# Designing a minibinder against a phage acyl carrier protein

The target is an acyl carrier protein from Caudoviricetes: MKLTGKQIRETKKYLADKLGFYLEDIKDGAHLNDDLGVDSLDAIEILMEIELRFNIKIEDEEAYKCITVLDVINLIELYNK

The starting binder has 84 residues: SEEEEIEALREELEEAQENLEYHREGFRNMDDIIARIRKEAGGDESEEEIQERIQEVESEAKENLREALALVEEAEEELEEALD

Backbone model:
């Protein structure tokens, strides 16, 4: 189920706050590791926070495939009920 | 009083944040824990048995981290509501 514009902004705001960026820096094409500096602990916490906020359970194998912010949004939409 | 309630909620949030950091550190030490499991494995344990023990420790650490994150989220929501 597609995310609303509000849900997308809130997800990007979470990423910005956690990773130390401004909201406008969290572009769809930004690479989680290369551009935003997401390390392995960050990735686990981001996944868990998303699961909490959307009340979903994402398989680790699918989460591992995310490279960009847009990949994260698309993954949430795939699991969103 | 409203001020006393807000201070109690701030203390709960601080405690939840400290708990989260405790479990983050546990996760950061996972490589050391895995190495100890392999060192303590007896000659009778197969690689499959060792991997099952490692997976159990990893799964428990992940669940503890998940619960800690949920407690922080809940404490933040309660404080935000009290400030409204």
């Amino acid at each position: 189920m597609k995310l609303t514009g509000k849900q997308i902004r809130e997800t990007k705001k979470y990423l910005a706050d956690k990773l130390g960026f401004y909201l406008e820096d969290i572009k769809d094409g930004a690479h989680l590791n290369d551009d935003l500096g997401v390390d392995s602990l960050d990735a686990i916490e981001i996944l868990m926070e998303i699961e909490l906020r959307f009340n979903i359970k994402i398989e680790d194998e699918e989460a591992y495939k995310c490279i960009t912010v847009l990949d994260v949004i698309n993954l949430i939409e795939l699991y969103n009920k | 009083s409203e001020e006393e309630e807000i201070e109690a909620l701030r203390e709960e949030l601080e405690e939840a944040q400290e708990n989260l950091e405790y479990h983050r550190e546990g996760f950061r030490n996972m490589d050391d824990i895995i190495a100890r499991i392999r060192k303590e494995a007896g000659g009778d344990e197969s690689e499959e048995e060792i991997q099952e023990r490692i997976q159990e420790v990893e799964s428990e650490a992940k669940e503890n981290l998940r619960e800690a994150l949920a407690l922080v989220e809940e404490a933040e929501e309660e404080l935000e509501e009290a400030l409204d």

The site is helical. Target Leu41, Ile44, Met48 and Leu52 form a hydrophobic strip, bordered by acidic Glu45, Glu49, Glu51 and Asp60 and basic Arg53. The binder meets it with two helices. All structures and outcomes here are computed, and none has been tested experimentally.

Each mutant is built on the current lead, the best design so far. Substitutions always refer to the binder, and their contact partners belong to the target.

## 1. Leu65→Glu, Arg66→Tyr, Glu73→Asn

On the second helix, Leu65 and Arg66 touch target Met48, Arg66 forms a salt bridge with Glu51, and Glu73 lies near the like-charged Glu49. Against the current lead, this mutant likely loses heavily on binding. It has no reliable placement on the target. Putting charge against methionine while removing a salt bridge may be responsible.

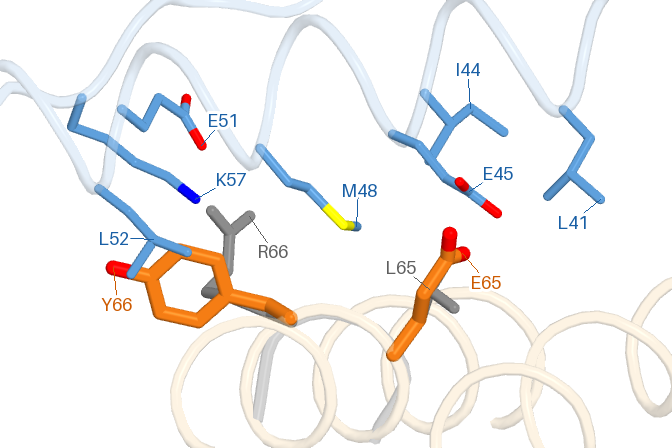
Arg66→Tyr and Leu65→Glu near target Met48 and Glu51, with old side chains gray, new ones orange and target residues blue. Here and below, any dashes link polar atoms that lie close in one sampled model; the description keeps to bonds found in a majority of the models.

## 2. Arg24→Asn, Phe27→Met

On the first helix, Arg24 touches target Leu41 and pairs with Glu45, close to the positive Lys18. Phe27 covers Leu41 and Ile44. On this prediction, the substitutions would make binding much weaker. No clear arrangement emerges, so neither can be singled out.

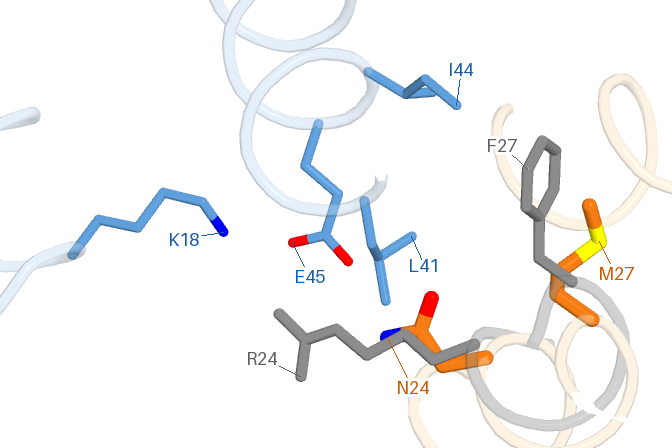
Arg24→Asn and Phe27→Met near target Leu41, Ile44 and Glu45.

## 3. Glu5→Arg, Phe27→Leu, Glu58→Tyr

Phe27 rests against target Leu41 and Ile44, while Glu5 (first helix) and Glu58 (second) make no lasting contact. As far as binding goes, the set is predicted to be very detrimental. Docking becomes uncertain, and the contacts do not reveal why.

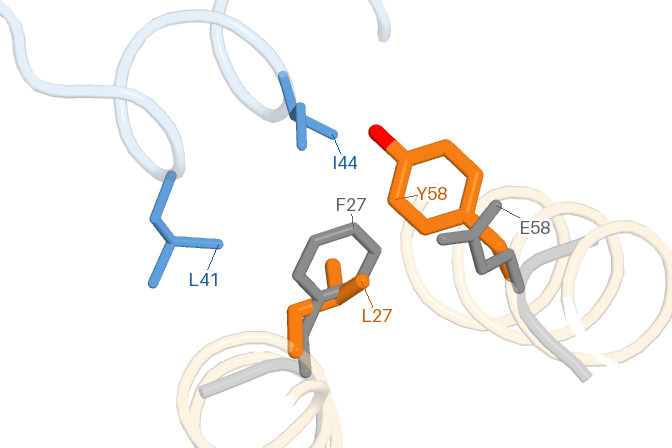
Phe27→Leu and Glu58→Tyr, with target Leu41 and Ile44.

## 4. Phe27→Met, Arg66→Tyr, Leu71→Pro

Phe27 meets target Leu41 and Ile44, and Arg66 meets Met48 and Glu51. Leu71, in the second helix, has no regular partner. This binder is a much weaker predicted hit than the current lead, with no dependable fit. Tyrosine cannot keep the salt bridge, and proline may distort the helix.

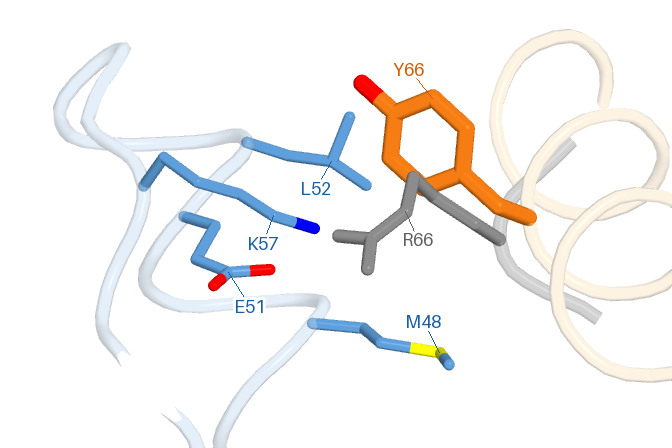
Arg66→Tyr near target Met48, Glu51 and Leu52.

## 5. Phe27→Arg, Leu65→Lys, Ala70→Ile

All three original residues lie along the target's strip: Phe27 at Leu41 and Ile44, Leu65 at Met48, and second-helix Ala70 at Leu52. The mutant likely loses to the current lead by a wide margin. Its position is unresolved, plausibly because two new charges face a nonpolar surface.

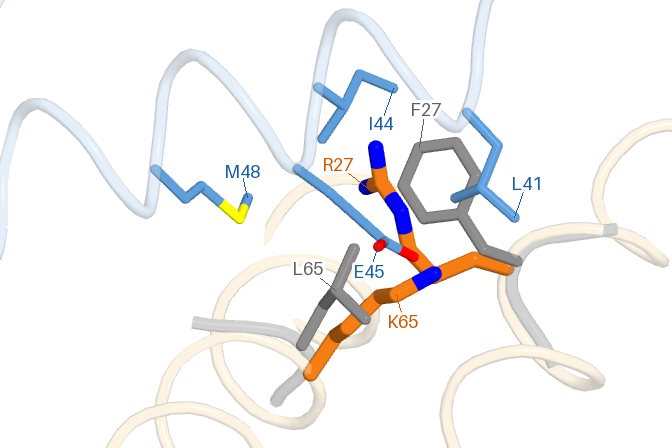
Leu65→Lys and Phe27→Arg near target Leu41, Ile44 and Met48.

## 6. Arg24→Glu, Arg66→Lys, Glu73→Ile

Arg24 and Arg66 pair with target Glu45 and Glu51, but sit near Lys18 and Lys57, respectively. Glu73 faces Glu49. On this prediction, the substitutions would make binding stronger, and all three carry forward.

Ile73 now contacts target Glu49 and Leu52, as does binder Leu69. Lys66 keeps Met48 and the Glu51 bridge and adds Leu52. Glu24 still touches Leu41 and Glu45, despite sharing the latter's charge, while binder Lys62 loses its bridge to Asp60. Better coverage of Leu52 and relief of repulsion at Glu49 may outweigh those costs.

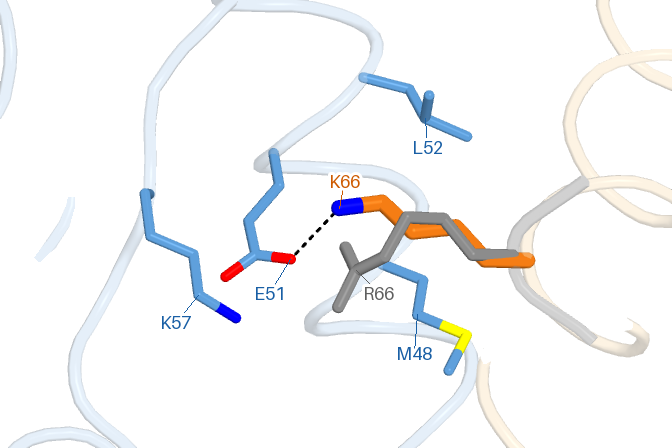
Arg66→Lys near target Met48, Glu51, Leu52 and Lys57.

## 7. Phe27→Ile, Leu69→Asn

Phe27 touches target Leu41 and Ile44. Leu69, on the second helix, spans Glu45, Met48, Glu49 and Leu52. For binding, the pair is predicted to be highly detrimental. No convincing complex forms, probably because small, polar asparagine cannot replace leucine at the center of the interface.

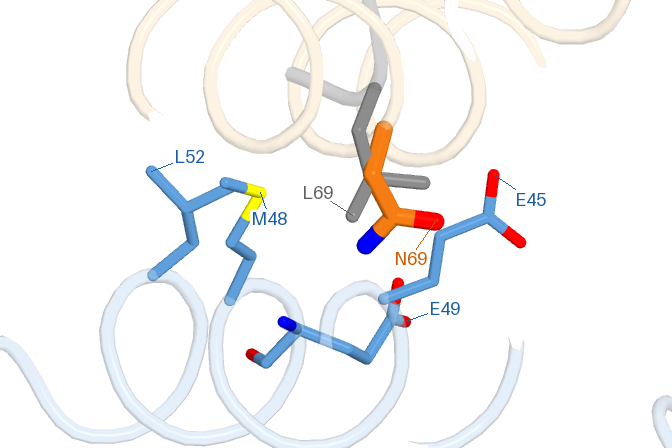
Leu69→Asn near target Glu45, Met48, Glu49 and Leu52.

## 8. Tyr22→Val, Phe27→Ile, Lys62→Arg

First-helix Tyr22 has no lasting contact, Phe27 covers target Leu41 and Ile44, and second-helix Lys62 only grazes Met48 and Asp60. This binder is a stronger predicted hit and becomes the current lead.

Arg62 forms a salt bridge with target Asp60, a possible source of the gain, although binder Lys66 now lies near the like-charged Lys57. Ile27 keeps only Leu41, and Val22 stays out of contact. Since isoleucine is tolerated here, Asn69 looks the likelier culprit in mutant 7.

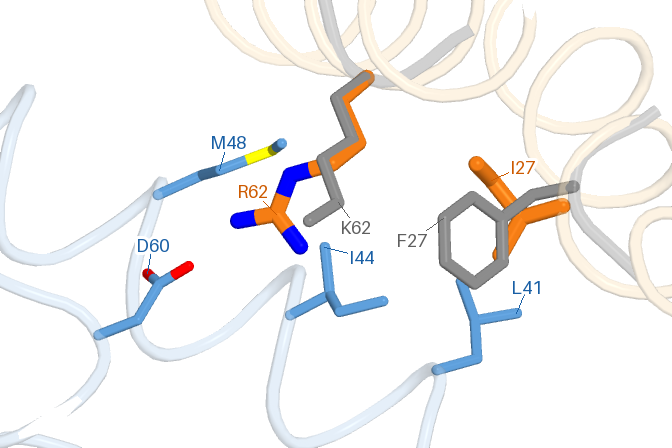
Phe27→Ile and Lys62→Arg near target Leu41, Ile44, Met48 and Asp60.

## 9. Glu24→Ala, Ala70→Arg, Ile73→Val

Glu24 touches target Leu41 and Glu45, Ala70 touches Leu52, and Ile73 touches Glu49 and Leu52. Against the current lead, the mutant likely loses badly. It finds no definite placement. Two side chains shrink, and arginine may crowd the spot where alanine fitted.

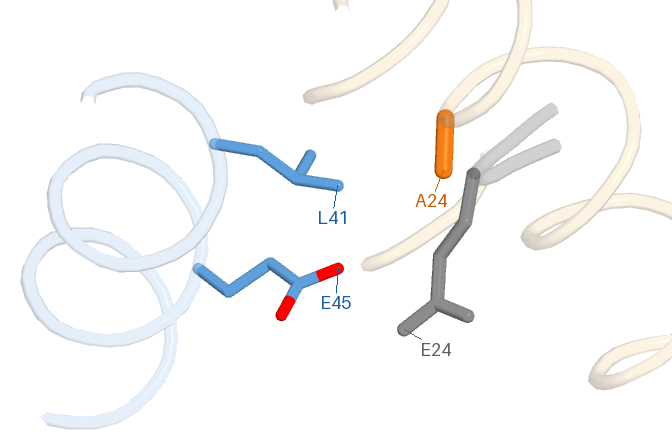
Glu24→Ala near target Leu41 and Glu45.

## 10. Arg28→Ser, Leu69→Phe

First-helix Arg28 leans on target Leu41, and Leu69 on Met48, Glu49 and Leu52. These substitutions are predicted to make binding much weaker, leaving the complex poorly defined. Serine may be too short to reach, or phenylalanine too bulky for the central position.

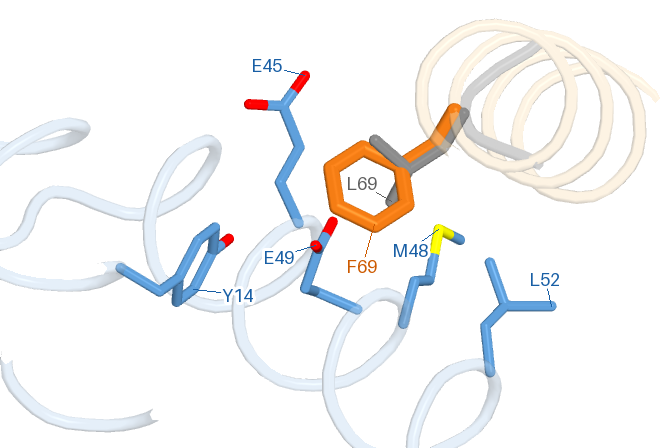
Leu69→Phe near target Met48, Glu49 and Leu52.

## 11. Gly26→Pro, Glu77→Asp

Neither Gly26 (first helix) nor Glu77 (second) contacts the target consistently. As far as binding goes, the pair is predicted to be beneficial, and both substitutions are kept.

Asp77 forms a salt bridge with target Arg53, and binder Arg62 gains contact with Met48. The shorter acid may position its charge better. Pro26 gains no partner, and any effect it has through helix shape cannot be separated out.

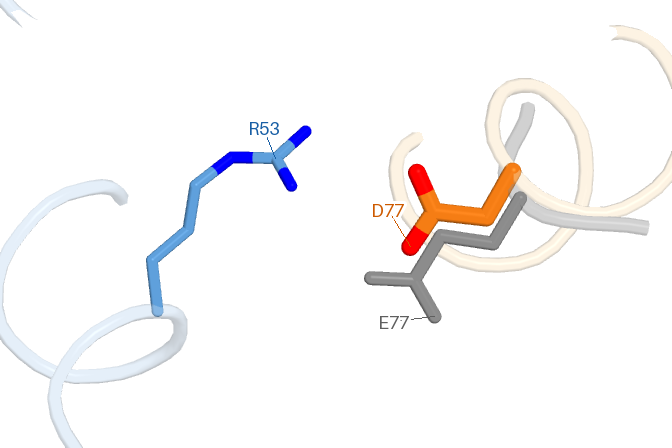
Glu77→Asp with target Arg53.

## 12. Glu24→Ile, Leu65→Arg

Glu24 lies against target Leu41 and Glu45, and Leu65 against Met48. This binder is a far weaker predicted hit than the current lead and cannot be placed reliably. As in mutants 1 and 5, a charge at 65 may suit Met48 poorly.

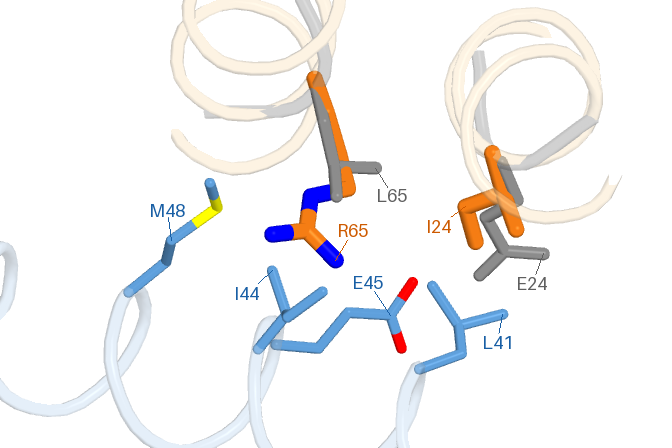
Leu65→Arg and Glu24→Ile near target Leu41, Glu45 and Met48.

## 13. Glu24→Arg, Lys66→Arg, Asp77→Glu

Glu24 touches target Leu41 and Glu45, while Lys66 pairs with Glu51 and Asp77 with Arg53. All three revert to their starting identities. Against the current lead, the mutant likely loses on binding.

Arg24 regains the Glu45 bridge and Arg66 keeps Glu51, but they lie near target Lys18 and Lys57, respectively. Position 77 and binder Glu76 both lose their bridges to Arg53, and Leu69 loses Glu45. Those losses may outweigh the recovered pair.

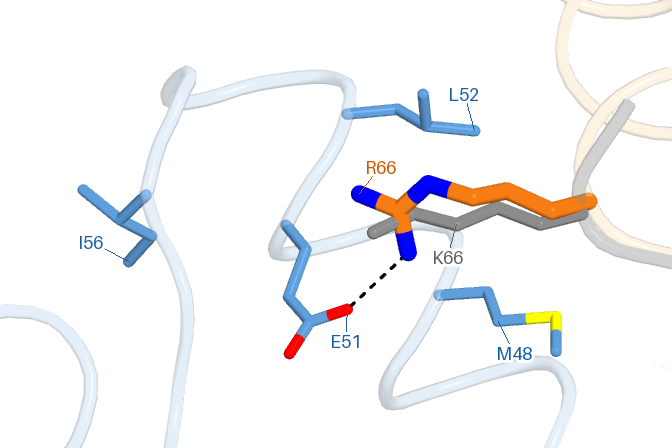
Lys66→Arg near target Met48, Glu51 and Leu52.

## 14. Leu65→Phe, Lys66→Gln

Both original residues touch target Met48, and Lys66 also reaches Leu52 and Glu51. On this prediction, the substitutions would weaken binding greatly. No trustworthy arrangement appears. Neutral glutamine cannot form the salt bridge, and the ring may fit poorly.

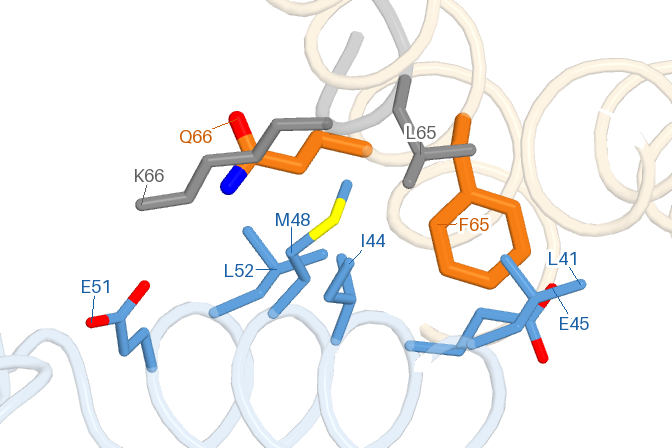
Lys66→Gln and Leu65→Phe near target Met48, Glu51 and Leu52.

## 15. Leu20→Phe, Ile73→Val, Asp77→Leu

First-helix Leu20 brushes target Glu45, Ile73 covers Glu49 and Leu52, and Asp77 pairs with Arg53. The set is predicted to be strongly detrimental to binding.

Phe20 rests on target Glu45 and Val73 adds Arg53, which Leu77 hardly reaches. Binder Glu80 and Asp84 gain bridges to Arg53 and Lys6, though Glu80 nears Glu10. Meanwhile, binder Arg28, Arg62 and Lys66 lose Leu41, Met48 and Leu52, respectively. Peripheral gains apparently cannot repay losses along the strip.

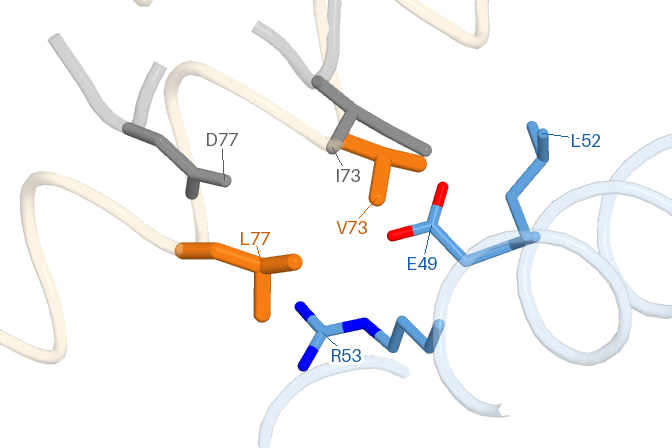
Ile73→Val and Asp77→Leu near target Glu49, Leu52 and Arg53.

## 16. Leu20→Arg, Glu24→Lys, Ile73→Arg

Leu20 skims target Glu45, Glu24 touches Leu41 and Glu45, and Ile73 touches Glu49 and Leu52. This binder is a much weaker predicted hit than the current lead.

Arg20 remains marginal, and Lys24 pairs with target Glu45 but approaches Lys18. Arg73 meets the like-charged Arg53, and both it and binder Leu69 are off Glu49 and Leu52. Losing that packing probably matters most.

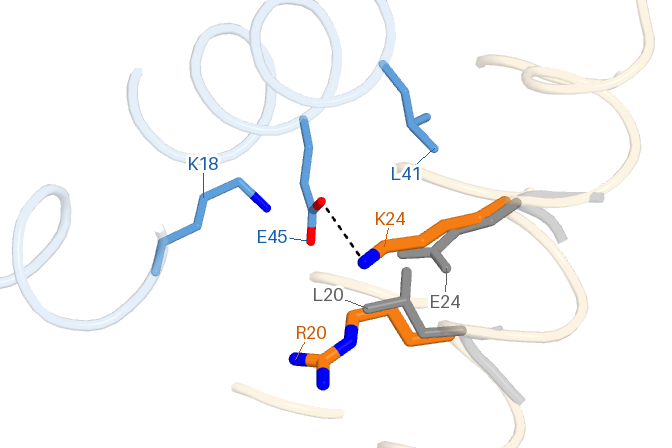
Glu24→Lys and Leu20→Arg near target Lys18, Leu41 and Glu45.

## 17. Glu24→Ile, Ile27→Thr, Lys66→Arg

Glu24 and Ile27 share target Leu41, while Lys66 contacts Met48, Leu52 and Glu51. The mutant likely loses heavily to the current lead, and its docking is uncertain. Arginine at 66 allowed docking in mutant 13, so suspicion falls on the substitutions facing Leu41.

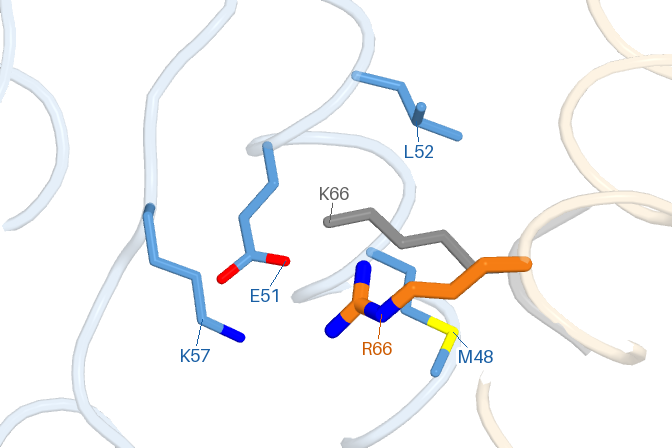
Lys66→Arg near target Met48, Glu51, Leu52 and Lys57.

## 18. Glu24→Gln, Lys66→Ile

Glu24 sits against target Leu41 and the like-charged Glu45, and Lys66 touches Met48 and Leu52 while pairing with Glu51. On this prediction, the substitutions would make binding much weaker.

Gln24 keeps its packing and gains a hydrogen bond to target Glu45. Ile66 retains Met48 and Leu52 but loses the salt bridge, which is the most evident cost.

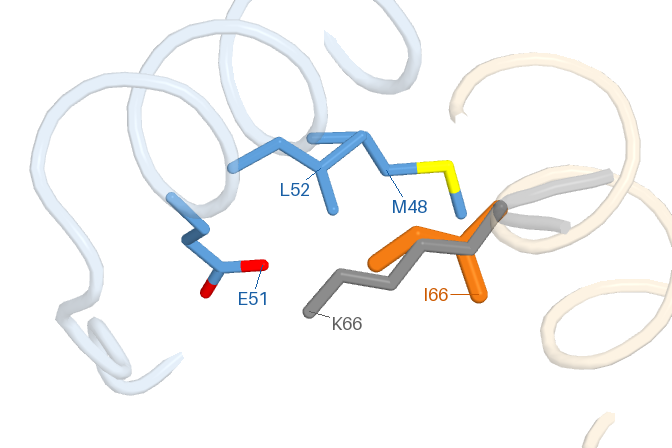
Lys66→Ile near target Met48, Glu51 and Leu52.

## The final design

The best design is mutant 11, predicted to bind far better than the start, with a confidently modelled interface. It carries Tyr22→Val, Arg24→Glu, Gly26→Pro, Phe27→Ile, Lys62→Arg, Arg66→Lys, Glu73→Ile and Glu77→Asp.

Its sequence is: SEEEEIEALREELEEAQENLEVHEEPIRNMDDIIARIRKEAGGDESEEEIQERIQEVESEARENLKEALALVIEAEDELEEALD

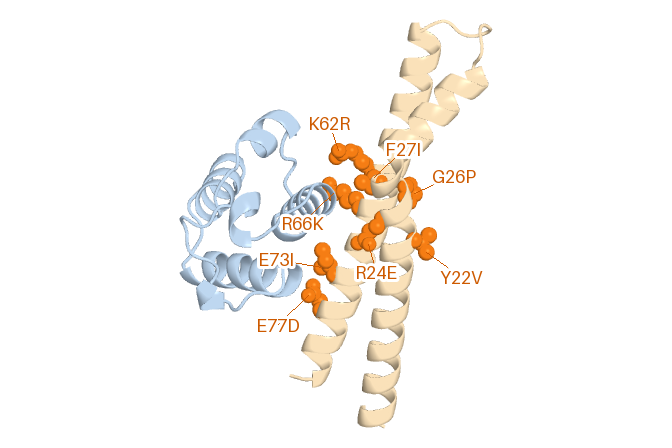
The final complex, with the target pale blue, the binder pale orange and side chains that differ from the start as orange spheres.

## What this target wants

Every mutant combines substitutions, so individual preferences are inferences. The predictions favor close-fitting aliphatic side chains along the target's strip: binder Leu65 at Met48, Leu69 across Met48 and Leu52, and Ala70 and Ile73 at Leu52. Binder Arg62 adds to the cover on Met48, while Glu24, Ile27 and Arg28 surround Leu41. The contacts do not explain why glutamate is accepted at 24, beside target Glu45.

At the edges, the predictions favor complementary charge: lysine at binder position 66 for target Glu51, and Glu76 and Asp77 for target Arg53. They argue against charged, polar or aromatic replacements at 65 and 69, arginine at 70 or 73, a neutral residue at 66, and gaining peripheral salt bridges at the expense of central packing.